The starting design was a 120-residue nanobody (VHH) that rested its CDR2 and CDR3 loops against a largely helical surface of its target, an addiction module antidote protein of the HigA family. Nothing was measured experimentally: all structures and binding effects were computational predictions.

Target sequence: MKNGMRPIHPGEILREDYLAPLEMSANALAKAIGVTPARINEIVREERGITADTALRLAKYFGGNAKFWLNLQTTYELRLAETQDTHFLDKIMPLAFS

Starting nanobody, numbered sequentially rather than by an antibody scheme: QVQLVESGGGMVQPGGSLRLSCAASGFTFSKHAMSWVRRAPGKGPEWVSSILRYEDYTLYADSVKGRFTISRDNAKNTLYLQMNSLKPEDTALYYCAKMKVPGVLKGGDWGQGTQVTVSS

Folding the sequences together gives this model.
Amino acid sequence: MKNGMRPIHPGEILREDYLAPLEMSANALAKAIGVTPARINEIVREERGITADTALRLAKYFGGNAKFWLNLQTTYELRLAETQDTHFLDKIMPLAFS
Amino acid sequence: QVQLVESGGGMVQPGGSLRLSCAASGFTFSKHAMSWVRRAPGKGPEWVSSILRYEDYTLYADSVKGRFTISRDNAKNTLYLQMNSLKPEDTALYYCAKMKVPGVLKGGDWGQGTQVTVSS
Repeated sequence: MKNGMRPIHPGEILREDYLAPLEMSANALAKAIGVTPARINEIVREERGITADTALRLAKYFGGNAKFWLNLQTTYELRLAETQDTHFLDKIMPLAFS
Repeated sequence: QVQLVESGGGMVQPGGSLRLSCAASGFTFSKHAMSWVRRAPGKGPEWVSSILRYEDYTLYADSVKGRFTISRDNAKNTLYLQMNSLKPEDTALYYCAKMKVPGVLKGGDWGQGTQVTVSS
């Protein structure tokens, strides 16, 4: 399916779908999951991605599973790349398999 | 104010399928994450699945992953749960919920539930 939706950074999901409804600050979350405030603040400002370590901590604290967070990151990276000029892909010849 | 009305429950044999629906009103449905929660006999509430404001962002409990599919129709203010390959362990009262956050049971608005019974 052609995707017309803008790339959505995992930090937007963390900020808008988790922290805001809970009235929780990034600093409070960082303390709760044992990471630096800088890590969480950079994520919610959409300046840092979600690593496996962060995904495990978020899944432990909020519930669900770490793969959810990693899938958000992967989806963002792919959608971001797709919104950029991908003309270079036209030069790649698919491997013929007959 | 918030109203959540579940439907589609019933009795089904193991391996069968059911589709649950939840009609939502009293809030802007398209701006909120929605969840299914179930309560099995003699057990506390168990989060089953959530869907974010974006229709392709879904979460599942390990116990239902690959068998259940959550979806939403924002134009109809309706949440769905397609349940396939049902097991006796899936027997529960299933609630539609407007949770504060996906997968967190505290602080949500819940419907009255629809009973799902998986039995021979």

In the binder's CDR2, L52 lay against target I13 and F68, L59 against F68, and Y57 against L72. Binder Y54 covered target M5, I8 and I13 and hydrogen-bonded to E12. Binder R53 formed a salt bridge with target D17, while target R79 took a salt bridge from D56 and a hydrogen bond from Y57. In CDR3, K100 met target P21, V101 met Y18 and L22, P102 met Y18, and V104 met F62. Each candidate was made from the best design so far, called the template.

The first candidate carried A33T and V101A, and its predicted grip on the target was tighter than before. Position 33, in CDR1, made no lasting target contact as either residue. The smaller A101 still reached target Y18 and L22, so a methyl group sufficed to touch that hydrophobic patch. Binder L52 gained contact with target D17, while D56 and Y57 lost their polar links to target R79. These contacts did not clearly explain the gain, and neither replacement was tested alone. Both entered the template.

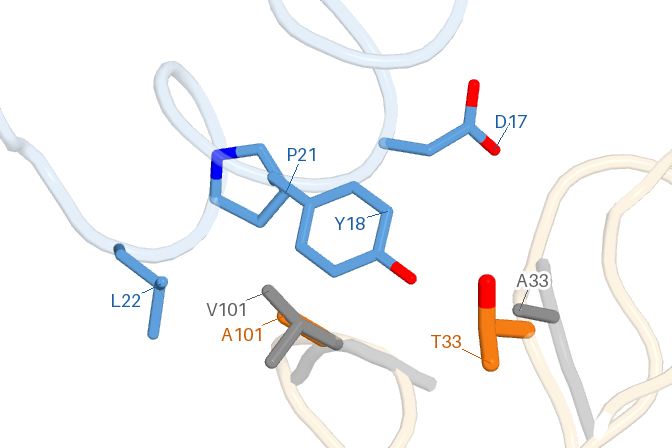
V101A and A33T with target D17, Y18, P21 and L22, showing old side chains in gray, new ones in orange and target residues in blue. Here and below, any dashes link polar atoms that lie close in one sampled model; the text follows the consensus of the predictions, so the two can differ.

When edited by T33D, L52I and G103L, the binder was predicted to bind less strongly. D33 put a negative charge near target D17, a likely source of repulsion. I52 touched target F68, whereas the leucine had lain against I13 and D17, and L103 reached target G63, whereas the glycine had only grazed F62. The binder shifted, gaining a salt bridge from its E55 to target R79, but its Y54 lost contact with I13 and hydrogen bonds to R6 and E12. No single replacement could be blamed, and the template was kept.

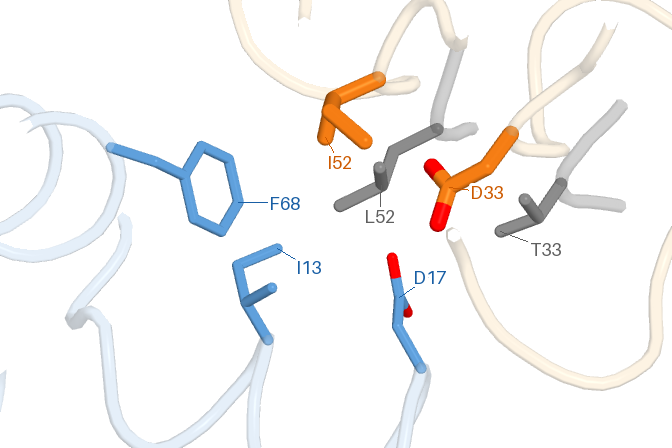
L52I and T33D with target I13, D17 and F68.

With L52Y, L59F and P102Y, the candidate ranked far below the template in predicted binding. In the template, L52 had touched target I13 and D17, L59 had touched F68, and P102 had touched Y18. The candidate could not be placed reliably, so its contacts were unknown. The aromatic rings may have been too bulky for sites that had held smaller side chains.

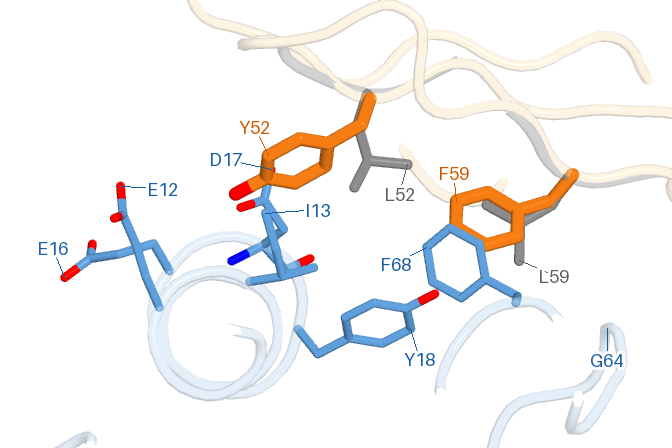
L52Y and L59F laid onto the template's pose, with target I13, D17, Y18 and F68 among the residues drawn.

The expected effect of R53Q on affinity was detrimental. In the template, the binder's arginine formed salt bridges with target E12 and D17. Glutamine offered a hydrogen bond to D17 but no charge, and neighbouring Y54 lost its hydrogen bond to target R6. This single replacement suggested that the acidic face of the helix favored a positive partner over a merely polar one. R53 was retained.

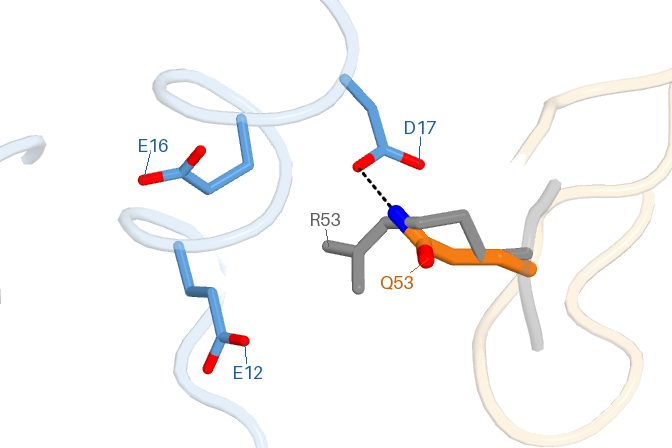
R53Q with target E12, E16 and D17.

The L59E candidate had a looser modelled grip than the template. Like leucine, glutamate lay against target F68, and it added a hydrogen bond to the backbone of target N65, while binder Y57 gained contact with I8. Holding a carboxylate beside a hydrophobic ring, partly stripped of water, probably cost more than these additions returned.

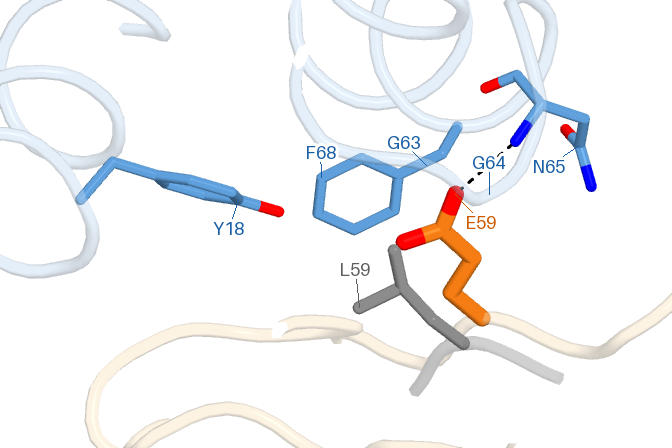
L59E with target Y18, G63, G64, N65 and F68.

Given K100L, V104I and L105I, the binder was expected to bind about as strongly as before. K100 had only brushed target D17, P21 and L22, and leucine settled against L22. Position 104 exchanged target L22 for F62, and position 105 had no persistent contact in either form. The hydrophobic contacts seemed to have been redistributed without net benefit, and the replacements were not kept.

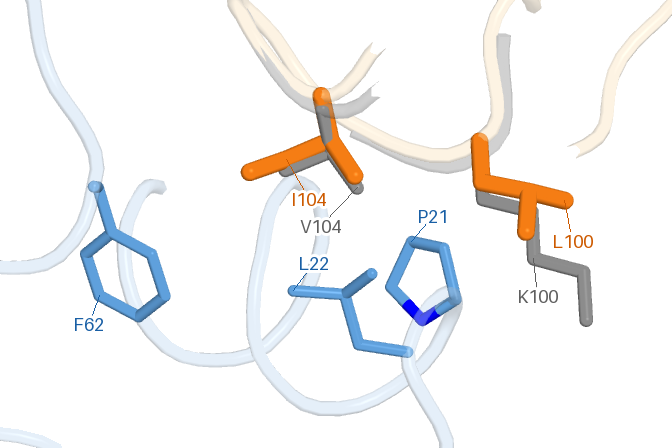
K100L and V104I with target P21, L22 and F62.

With L52M and L59R, the candidate was predicted to rank below the template as a binder. M52 kept target I13 and D17 and added F68. R59 stayed against F68 and hydrogen-bonded to target Y18 and the backbone of G63, and binder D56 regained its salt bridge with R79. The richer contacts did not account for the decline. As with L59E, a charge beside F68 may have been costly, although the methionine could also have contributed.

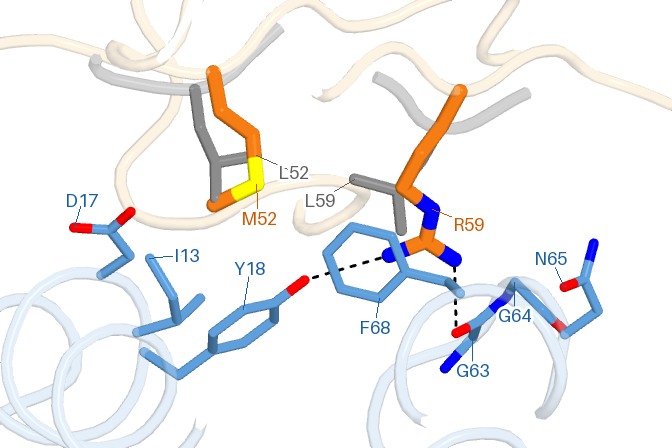
L52M and L59R with target I13, D17, Y18, G63, G64, N65 and F68.

The computed effect of G103V on affinity was strongly beneficial. Glycine, with no side chain, had scarcely reached target F62, whereas valine lay against target G63 and G64. Glycines leave a loop's backbone accessible, and a compact, branched side chain plausibly covered it well. Valine may also have stiffened CDR3. Leucine had reached G63 in an earlier, lower-ranked candidate, but the accompanying replacements had obscured its own effect. G103V joined A33T and V101A in the template.

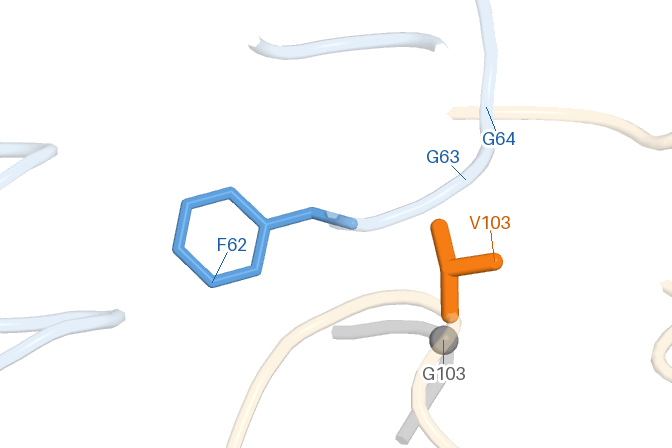
G103V with target F62, G63 and G64.

The candidate carrying L59M and P102Y had a far looser predicted hold on the target. L59 had rested on target F68 and P102 on target Y18, but no dependable binding arrangement emerged for their successors. Both candidates containing P102Y had behaved this way, which cast suspicion on the tyrosine without clearing the methionine.

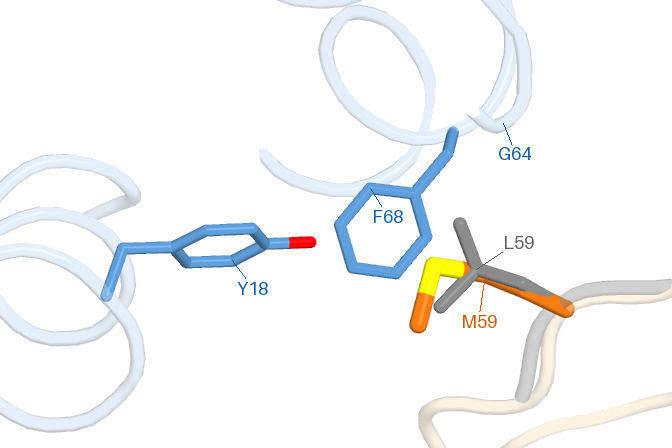
L59M laid onto the template's pose, with target Y18, G64 and F68.

When L59N and K100V were introduced, the binder was predicted to bind much less strongly. N59 remained against target F68 and hydrogen-bonded to N65, and V100 rested on target P21, which lysine had only skimmed. Elsewhere, binder P102 gained contact with target D17, but L52 lost D17 and Y57 lost I13. A polar group beside F68 and a poorer seating of CDR2 were possible causes, though the two replacements could not be separated.

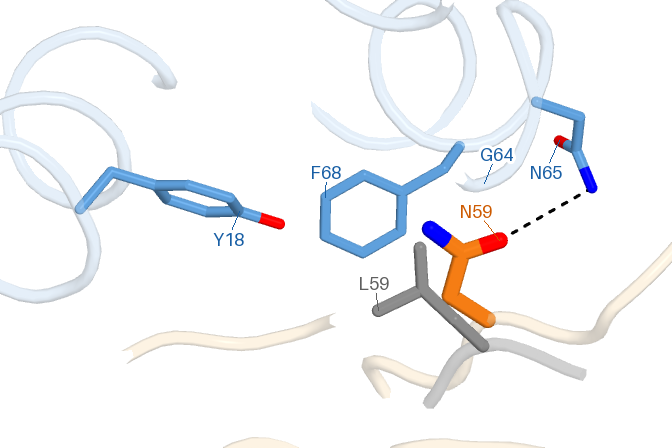
L59N with target Y18, G64, N65 and F68.

With P102S alone, the candidate fell far below the template in predicted binding. Proline had lain against target Y18, and with serine no trustworthy placement was found. Proline both restricts the backbone and offers a nonpolar ring to an aromatic neighbour. Small, polar serine does neither, so the loop may have lost its shape along with the contact.

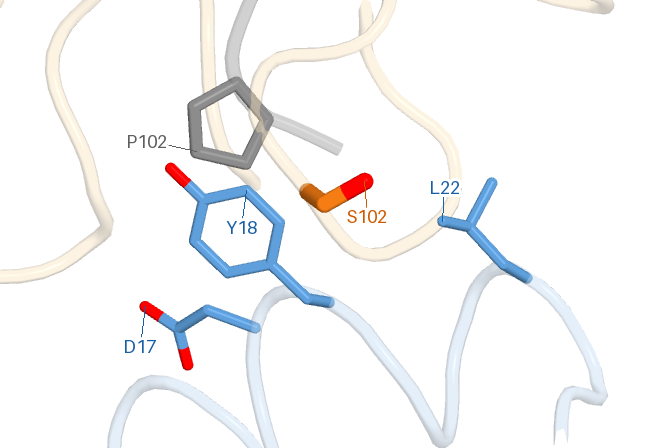
P102S laid onto the template's pose, with target D17, Y18 and L22.

The expected effect of L52N with K100Y was severely detrimental to affinity. In the template, L52 nestled among target I13, D17 and F68, while K100 only glanced off D17, P21 and L22. The candidate's position was too uncertain for contacts to be assigned. Asparagine may have suited the largely hydrophobic site poorly, or tyrosine may have crowded P21 and L22.

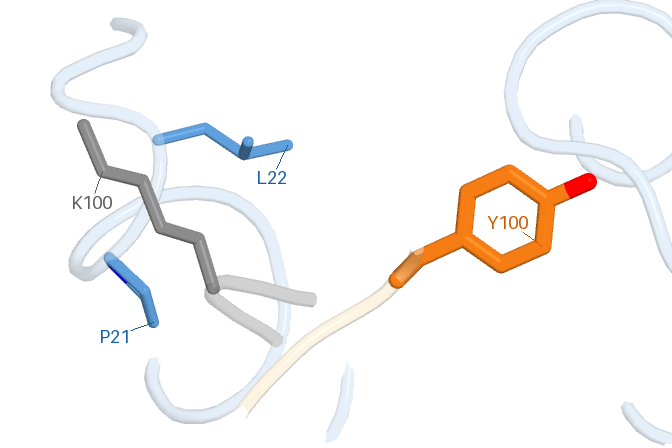
K100Y laid onto the template's pose, with target P21 and L22.

The P102I candidate's modelled grip was far looser than the template's. Isoleucine kept target Y18 and added D17, and binder K100 settled on P21, but binder L52 lost target D17 and Y57 lost I13. A hydrophobic contact with Y18 was evidently not enough. Taken with the serine and tyrosine candidates, this suggested that proline's particular shape and backbone restraint helped both loops to sit on the target.

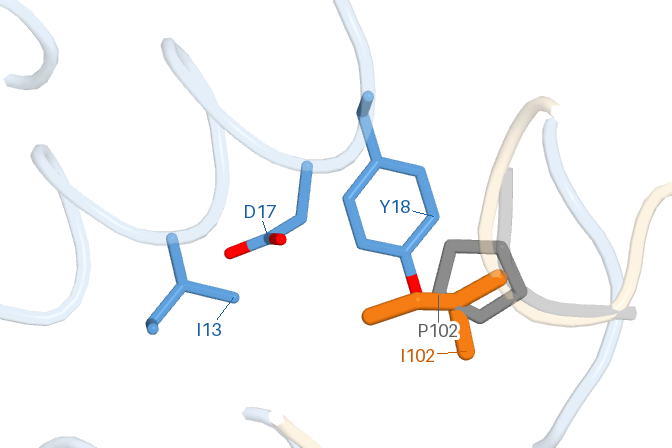
P102I with target I13, D17 and Y18.

Edited by L59W, the binder was expected to bind much more weakly. Tryptophan touched target F68 as leucine had, but binder Y57 lost target I13, perhaps because the large ring displaced CDR2. No candidate with a charged, polar, aromatic or methionine side chain at position 59 had matched its template. Although several carried other replacements, the pattern pointed to a site suited to leucine's size and nonpolar shape.

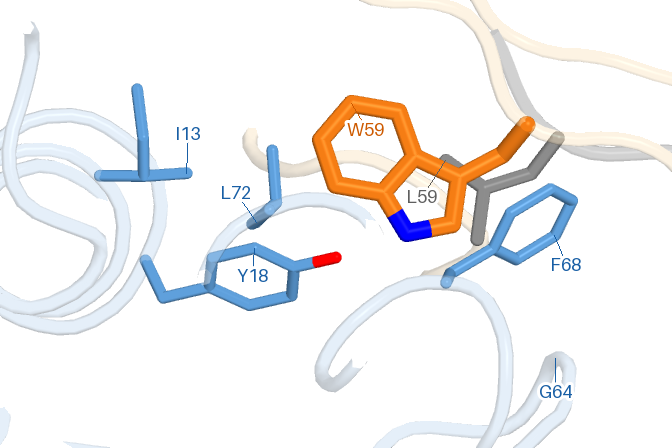
L59W with target I13, Y18, G64, F68 and L72.

With Y54I, D56E and G108A, the candidate was predicted to rank above the template as a binder. I54 kept target I8 but gave up the tyrosine's contact with I13 and its hydrogen bonds to R6 and E12. D56 had been only marginally in touch with target R79, and the longer E56 lay against M5. Position 108 made no stable contact before or after. Binder Y57 gained target M5 and I8, while L52 lost I13, V103 lost G64, and R53 came near the like charge of target R6. Closer nonpolar contact around M5 and I8 may have outweighed those losses, but no replacement could be credited alone. All three were carried forward.

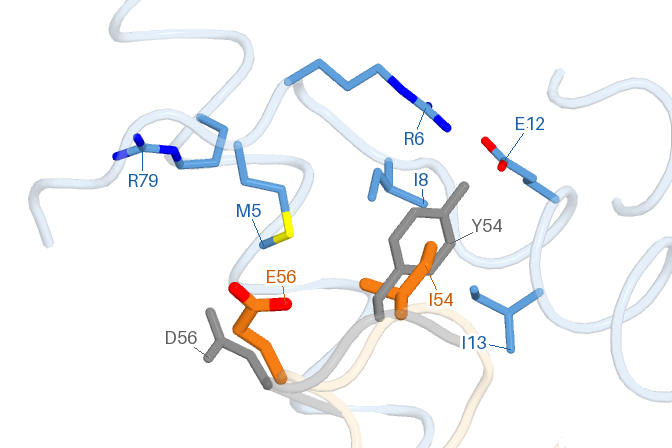
Y54I and D56E with target M5, R6, I8, E12, I13 and R79.

The predicted effect of R53N and I54L on affinity was strongly detrimental. L54 touched target I8 just as isoleucine had. The short, neutral N53 removed the like-charge pairing with target R6, but it forfeited the salt bridges to E12 and D17 and hardly reached D17 at all. Binder Y57 lost target M5, and new contacts from binder W47 to G64, L52 to I13 and P102 to D17 did not compensate. In light of R53Q, the lost salt bridges were the likeliest cause, though I54L was not tested alone. The template was unchanged.

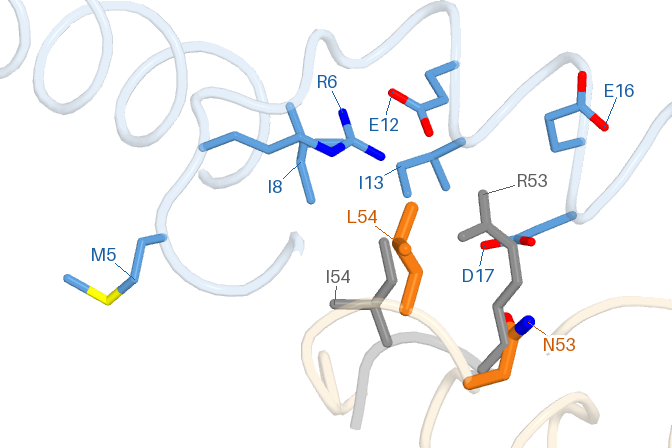
I54L and R53N with target M5, R6, I8, E12, I13, E16 and D17.

The best design overall carried A33T, Y54I, D56E, V101A, G103V and G108A. It ranked far above the starting design in predicted binding, and its interface was modelled with confidence.

Final sequence: QVQLVESGGGMVQPGGSLRLSCAASGFTFSKHTMSWVRRAPGKGPEWVSSILRIEEYTLYADSVKGRFTISRDNAKNTLYLQMNSLKPEDTALYYCAKMKAPVVLKGADWGQGTQVTVSS

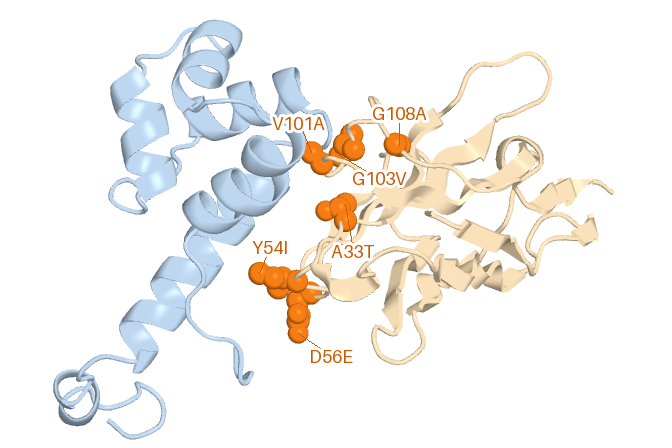
The whole final complex, with the target in pale blue, the binder in pale orange and side chains that differ from the start as orange spheres.

For this target, the predictions favored a closely fitted nonpolar surface with a positive charge beside it. In the binder's CDR2, that meant arginine at 53 to pair with target E12 and D17, leucines at 52 and 59 against F68, and Y57 spanning M5, I8, I13 and L72. I54 and E56, favored as part of a group, added cover for target I8 and M5. In CDR3, the predictions favored proline at 102 against target Y18 and valine at 103 against the loop at G63, the clearest single gain. These were flanked by a small A101 on target Y18 and L22 and by V104 on F62.

The predictions disfavored removing the charge at binder position 53, replacing P102, and putting a charged or much larger side chain at 59. With less certainty, because the replacements came in groups, they also disfavored a polar or aromatic residue at 52 and an acid at 33 near target D17. Extra hydrogen bonds from position 59 never accompanied better predicted binding, so preserving the nonpolar fit at F68 appeared to matter more than adding polar contacts around it.